Designing a small helical binder for a phage gp6-like head-tail connector protein

The surface this binder covers, on a phage gp6-like head-tail connector protein, is made of helices and their adjoining loops. Leucine and methionine side chains lie exposed there, with acidic residues nearby and arginines off to one side. The binder is a 68-residue miniprotein that lays two helices across this surface.

Target sequence: MLTLADVKLQRRIDEDDTTEDALLQRFIDAAYRHAEAHTQTAIRPRSKTVVIDGFPPVDRAIDLPWYPVQSIDALEFITPSGDSHPLDETALRLDTRDDPHRLYPRWGDRWPATIAEPESVTITATVGYEKTPEDIELALLLLIGHWYENRESVVIGTITAEVPMGVEMLLFDYCRHAVG

Starting binder sequence: MSRRKREDKYYLRMLKKFAELVSEQARKDLKEIMKEKDPEKADKELENLIEKLERYRKVFKRKIKKFN

The two are predicted to dock like this:
Amino acid sequence: MLTLADVKLQRRIDEDDTTEDALLQRFIDAAYRHAEAHTQTAIRPRSKTVVIDGFPPVDRAIDLPWYPVQSIDALEFITPSGDSHPLDETALRLDTRDDPHRLYPRWGDRWPATIAEPESVTITATVGYEKTPEDIELALLLLIGHWYENRESVVIGTITAEVPMGVEMLLFDYCRHAVG
Amino acid sequence: MSRRKREDKYYLRMLKKFAELVSEQARKDLKEIMKEKDPEKADKELENLIEKLERYRKVFKRKIKKFN
């Protein structure tokens, strides 16, 4: 994740000078929001939970609602008898080759039976990138640099979602393209 | 013009705009370095600028590979 220290180095601000830390942190947060909005992806790592109405048939994939998915941290399902039961990491296979990322049962297995009711499966995942990709990091630094250089005229609540074309180039390969 | 050729043209414009952003940032950094009165600090700031420019150059090199 991009840090205050990274931003200070890029902006030639002494590490010991903390007078603008709150402002710089707001710019970091805004830069991630703009990049995430532009790419339509999670970039900053965070935990996400979704509840679905059961497993797909047999061994068919669950299309995950987030991109990218780093890991599946927990999967709980309600058995036909009404008990909550986990599937551990070894029972799952995360396929990250395509958008969306997909979740399968272990090779040769099928999804277990669930109670015949909605909301029978709960999935908790870590989404975003473990390390911000270099192209994205540089995009964030360019955005922050632009806002910092014009900070007297910038109102944080009015920073637009539009990304300059030069910054767009850095984000290009990380965009989800199939939004129709 | 085909869809692929329009996308390549847009991509080239993005590369040009990226180069313009890097140039503008370098110009501003040099302006501030020229104001620095401590020569050791000015030298360190120049070194930091060179390292920053190398990161941008590596990105640019990766992005132009799309056309090879």

All structures here are computed, and every effect on binding is a judgement from a modelled interface, not a measurement. Each trial mutates the parent sequence, meaning the best binder so far.

Q: Suppose we make Y10W/K63W/K66V in the starting binder. Is it worth it?

A: Probably not; binding is predicted to fall sharply. In the parent, Tyr10 on the first helix lies against the target's Met165 and hydrogen-bonds to its Glu168. On the second helix, Lys63 forms salt bridges with the target's Asp135 and Asp173, while Lys66 has no stable partner. Tryptophan offers neither tyrosine's hydroxyl nor lysine's charge, which may matter beside these acids. The variant cannot be placed reliably, however, and we cannot single out a mutation.

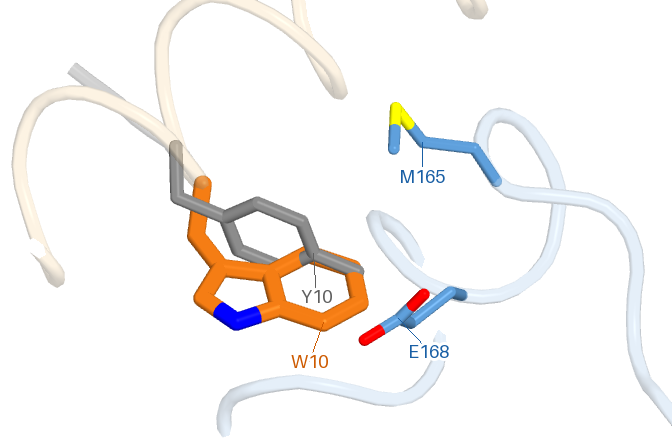
Y10W near target Met165 and Glu168, with the variant laid onto the parent's pose; in the close-ups the old side chain is gray, the new one orange and the target's residues blue. Only one of the repeated predictions is pictured each time, with dashes for its possible hydrogen bonds; only those that persist from model to model count as bonds in the text.

Q: Where does L21I/E45M stand relative to the parent sequence?

A: Behind it in predicted binding. The binder's Leu21 rests on the target's Gly166, and its Glu45, on the second helix, lies against the target's Arg12. Isoleucine branches close to the backbone and may fit awkwardly, while methionine removes a negative charge beside an arginine. With no dependable pose for the variant, both remain guesses.

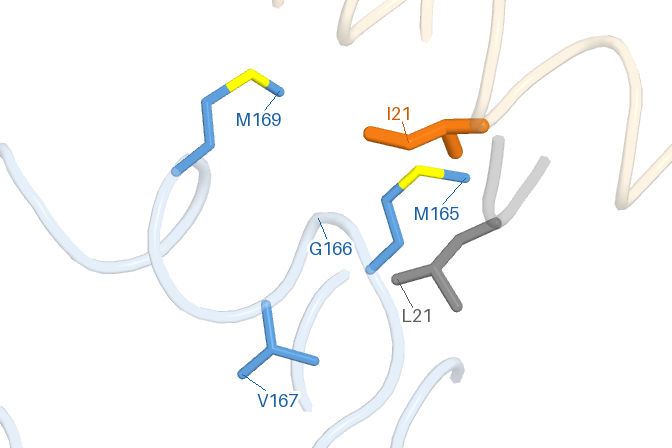
L21I with target Met165, Gly166, Val167 and Met169.

Q: How would you summarise the consequence of Y56F/K63F?

A: Reduced binding is predicted. The binder's Tyr56 does two jobs, covering the target's Leu138 and Leu142 with its ring and hydrogen-bonding to the target's Gln10. Phenylalanine can do only the first, and at position 63 it cannot pair with the target's aspartates. Either loss could explain the result, though the variant's position on the target is uncertain.

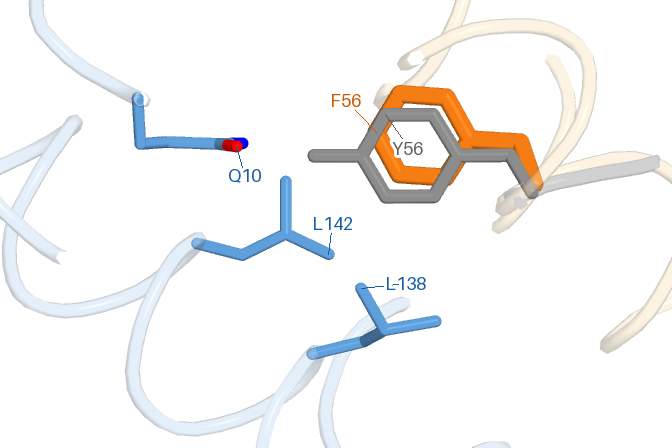
Y56F near target Gln10, Leu138 and Leu142, with the variant laid onto the parent's pose.

Q: Would M14N/K17Y be preferred over the parent sequence?

A: No, the parent is expected to bind better. Its Met14 nestles among the target's Met165, Glu168, Met169 and Phe172, whereas the short, polar Asn14 only grazes Met169. Binder position 17 trades a lysine on Met165 for a tyrosine on Met169. The binder's Glu20 and Glu24 now reach Met165, but its Tyr10 loses both Met165 and Glu168. The first helix seems to shift, plausibly because asparagine fills a greasy site poorly.

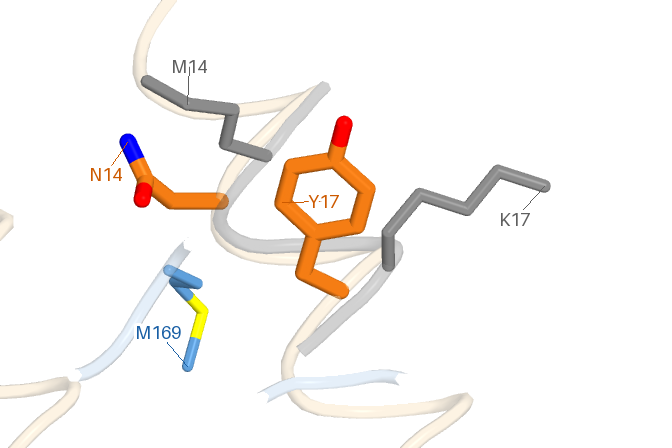
M14N and K17Y with target Met169, the old binder laid onto the new pose.

Q: Is K66L likely to gain or lose affinity?

A: It is predicted to lose a great deal, and no convincing pose emerges. The parent's contacts do not explain this, since Lys66, near the end of the second helix, holds no lasting contact. Its positive charge may help near the target's Asp173, an idea that also fits the earlier variant carrying valine here.

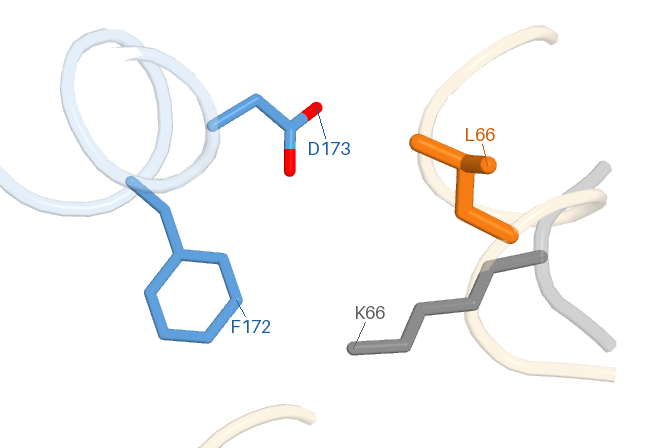
K66L with target Phe172 and Asp173.

Q: What about M14L/Q25M? Is it worth making?

A: Probably, yes. A gain in binding is predicted, and this becomes the parent sequence. The binder's Leu14 keeps methionine's partners, the target's Met165, Glu168, Met169 and Phe172, and as a less flexible hydrophobe it may settle there more cheaply. Further along the first helix, Gln25 had brushed the target's Gln10, Arg11 and Leu142, while Met25 finds no regular partner. The binder's Asp29 also comes to rest on the target's Arg12. We cannot divide the credit between the mutations.

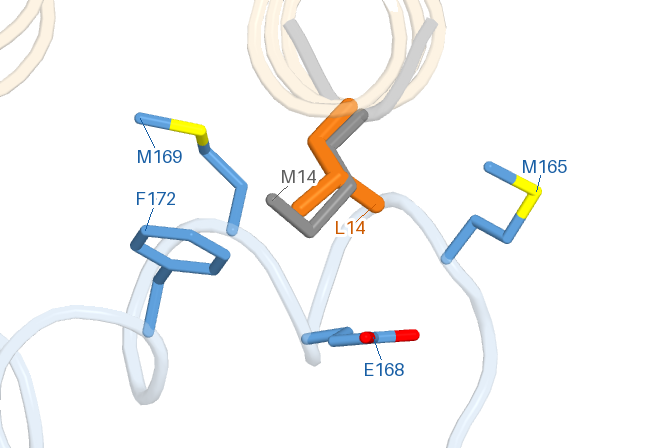
M14L with target Met165, Glu168, Met169 and Phe172.

Q: Where would you place N48Y against the parent sequence?

A: Its predicted binding is behind the parent's. On the second helix, Tyr48 keeps asparagine's contact with the target's Leu9 and adds a hydrogen bond to the target's Gln10. But the binder's Lys52 and Tyr56 lose their own hydrogen bonds to that glutamine, and its Asp29 leaves the target's Arg12. The bulky ring appears to buy its new bond by disturbing an existing network.

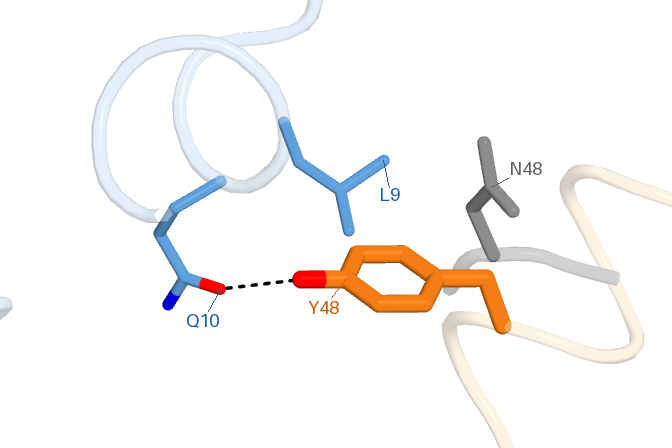
N48Y with target Leu9 and Gln10.

Q: In a word or two, what does L21E/R57A do to binding?

A: Enhances it, by prediction, so both mutations are carried forward. The binder's Leu21 had been touching the target's Leu142 and Gly166. Glu21 instead lies against the target's Pro164 and hydrogen-bonds to the backbone of Met165 and Gly166. A carboxylate suits exposed backbone amides where a loop runs into a helix, which may be the benefit. The binder's Val59 also gains the target's Leu138. Neither arginine nor alanine at binder position 57 engages the target steadily, but an indirect contribution remains possible.

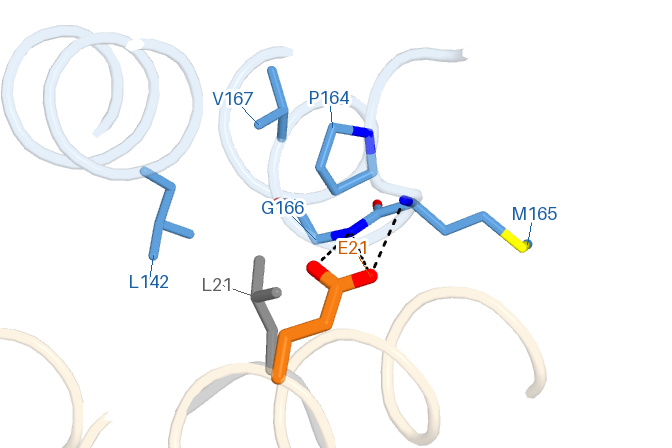
L21E with target Leu142, Pro164, Met165, Gly166 and Val167.

Q: Should we prefer E7V/K63N to the parent sequence?

A: No, the parent is predicted to bind far better, and the variant has no trustworthy pose. Glu7, early in the first helix, only skims the target's Val179. The binder's Lys63 has more to lose: it bridges the target's Asp135 and Asp173 and leans on its Met169. Asparagine lacks both the reach and the charge. Lost charge would also fit the tryptophan and phenylalanine variants, although each came with other mutations.

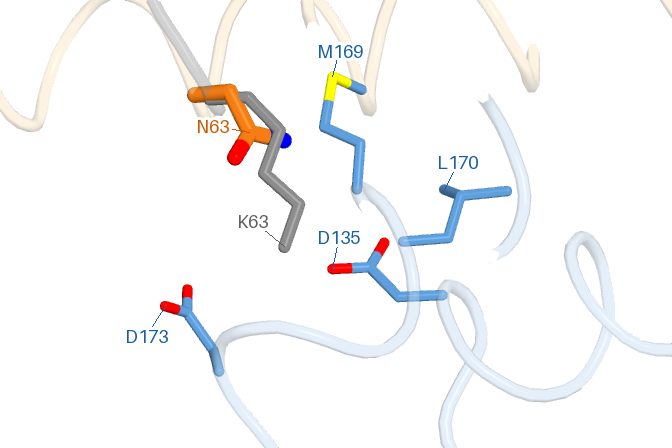
K63N with target Asp135, Met169, Leu170 and Asp173.

Q: How do you assess the affinity of M25D/Y56S?

A: A large loss is predicted, again without a reliable pose. The binder's Met25 now lightly touches the target's Gln10 and Leu142, so aspartate would bring a charge close to a leucine. Serine at binder position 56 has a hydroxyl but no ring to cover the target's Leu138 and Leu142, and is probably too short to bond to Gln10. Together with the phenylalanine variant, this suggests that ring and hydroxyl may both matter, though neither is tested alone.

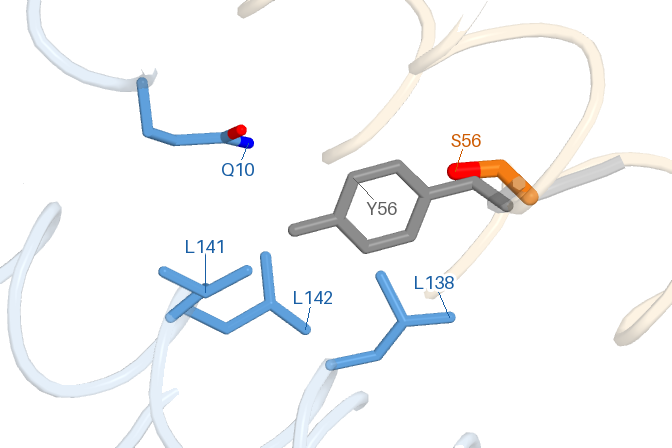
Y56S with target Gln10, Leu138, Leu141 and Leu142.

Q: Is F18L worth a try?

A: Probably, yes; binding is predicted to improve, and Leu18 joins the parent sequence. On the first helix, Phe18 touched the target's Leu142, Gly166, Met169 and Leu170, and leucine keeps all but Leu142. Contacts also rearrange around the target's Arg12: the binder's Asp29 gains a salt bridge, its Glu45 goes from salt bridge to simple contact, and its Glu32 moves in. The binder's Lys52 loses its bond to the backbone of the target's Gln10. This lone mutation earns the credit, perhaps because a smaller hydrophobe lets the helices seat better.

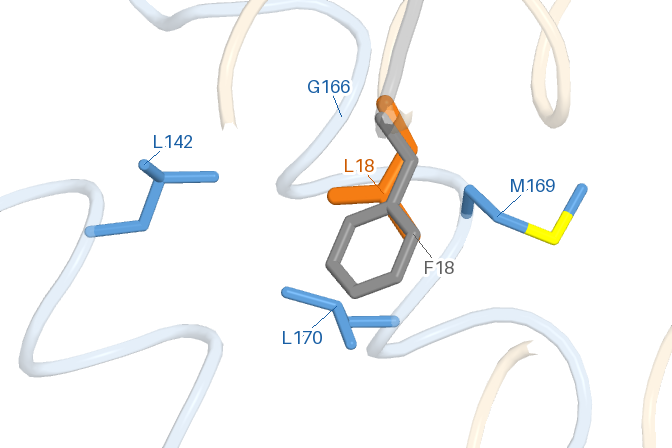
F18L with target Leu142, Gly166, Met169 and Leu170.

Q: Where does E21G/K52L/K65E stand beside the parent sequence?

A: Ahead in predicted binding, so all three mutations are kept. The binder's Gly21 gives up glutamate's backbone hydrogen bonds and only brushes the target's Leu142 and Met165, so those bonds look dispensable. Leu52 still lies against the target's Gln10, without lysine's hydrogen bond, and binder position 65 has no steady contact before or after. The binder's Met25 and Tyr56 now press on Leu142 and its Glu20 on Met165, while its Leu14 and Lys17 leave Met165 and its Tyr10 packs less against the target's Glu168. Glycine may allow a closer approach, but the mutations are not separated.

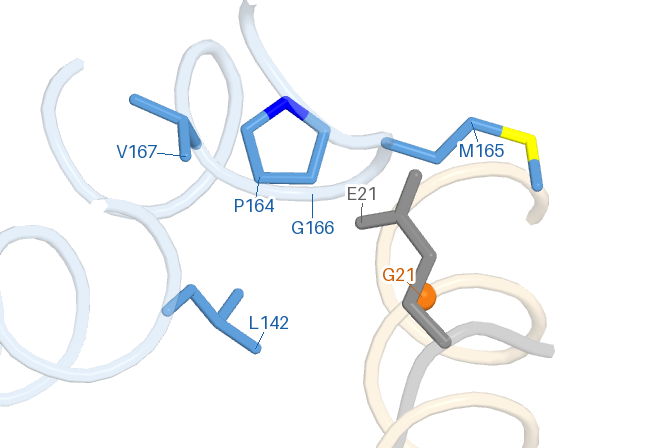
E21G with target Leu142, Pro164, Met165, Gly166 and Val167.

Q: What is the upshot of K28R/K66R for binding?

A: It is predicted to be essentially unaltered, and the parent stays. On the first helix, Lys28 had no firm partner, and arginine only grazes the target's His146, Glu149 and Asn150. The binder's Lys66 by now forms a salt bridge with the target's Asp173, whereas Arg66 merely brushes the target's Phe172. Keeping the charge may matter more here than keeping that particular bridge.

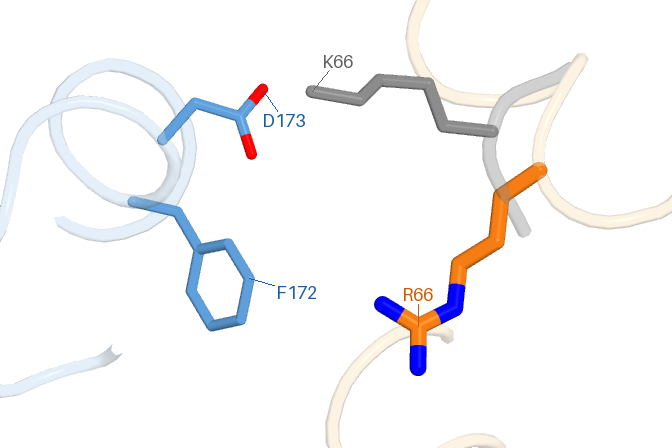
K66R with target Phe172 and Asp173.

Q: Would Y10R/K66R be the better choice for engaging the target?

A: No; neither it nor the parent is predicted to bind better, so the parent is retained. The binder's Tyr10 hydrogen-bonds to the target's Glu168 and touches its Gly180, while Arg10 forms a salt bridge with the same glutamate. This time Arg66 preserves the bridge to the target's Asp173. Each acid keeps a suitable partner, which probably explains the even exchange.

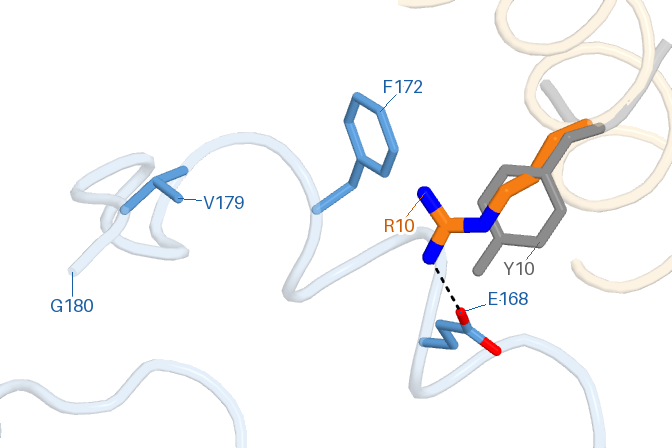
Y10R with target Glu168, Phe172, Val179 and Gly180.

Q: Would you expect L15M/I33V/R55M to gain or lose affinity?

A: It is predicted to lose affinity, and is set aside. The binder's Met15 sits on the target's Met169 as leucine did, but its Val33 scarcely reaches the target's Arg12, where isoleucine made good contact. On the second helix, Met55 keeps arginine's contact with the target's Leu138 but loses the salt bridges to Glu134 and Glu137, and the binder's Tyr56 slips off the target's Leu142. New contacts from the binder's Lys28 to the target's Glu149, including a salt bridge, and from its Val59 to the target's Asp135 apparently do not compensate. The lost bridges are a plausible cause, though not an isolated one.

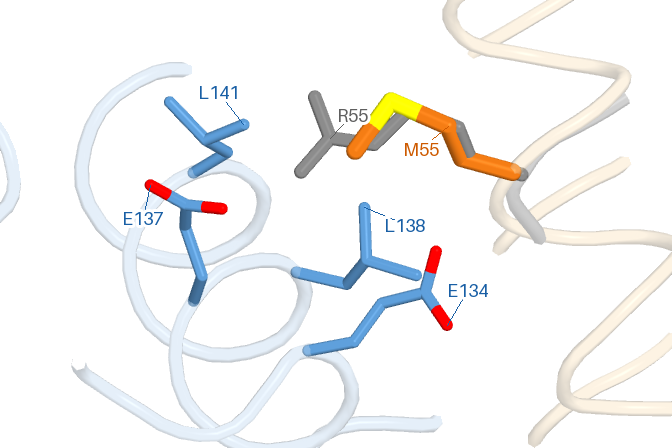
R55M with target Glu134, Glu137, Leu138 and Leu141.

The best design is therefore the one produced by E21G/K52L/K65E. Relative to the start it carries M14L/F18L/L21G/Q25M/K52L/R57A/K65E, and it is predicted to bind far better, with a confidently modelled interface.

Final binder sequence: MSRRKREDKYYLRLLKKLAEGVSEMARKDLKEIMKEKDPEKADKELENLIELLERYAKVFKRKIEKFN

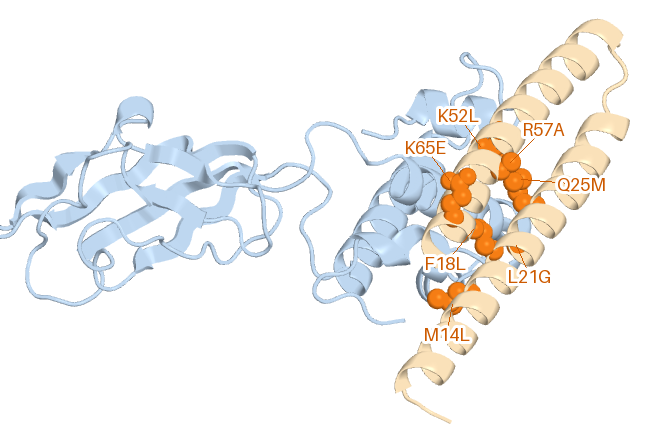
The whole final complex, with the target pale blue, the binder pale orange and the side chains that differ from the start as orange spheres.

So what does this target want? The predictions favor a hydrophobic centre of moderately sized side chains. Binder leucines at 14, 15 and 18 cover the target's Met169 and the neighbouring Leu170 and Phe172, while the binder's Met25, Tyr56 and Val59 cover the target's Leu138 and Leu142. Binder position 21 accommodates glutamate or glycine, with glycine in the best design.

Around that centre they favor complementary charges: the binder's Arg55 for the target's Glu134 and Glu137, its Arg62 and Lys63 for Asp135 and Asp173, and lysine or arginine at 66. Tyrosine or arginine at binder position 10 serves the target's Glu168, and the binder's Asp29 pairs with the target's Arg11 and Arg12.

The predictions argue most directly against leucine at binder position 66 and tyrosine at 48. Less certainly, because these mutations came in combinations, they argue against removing the positive charge at 55 or 63, replacing Tyr56, or putting short polar side chains at 14 or 25.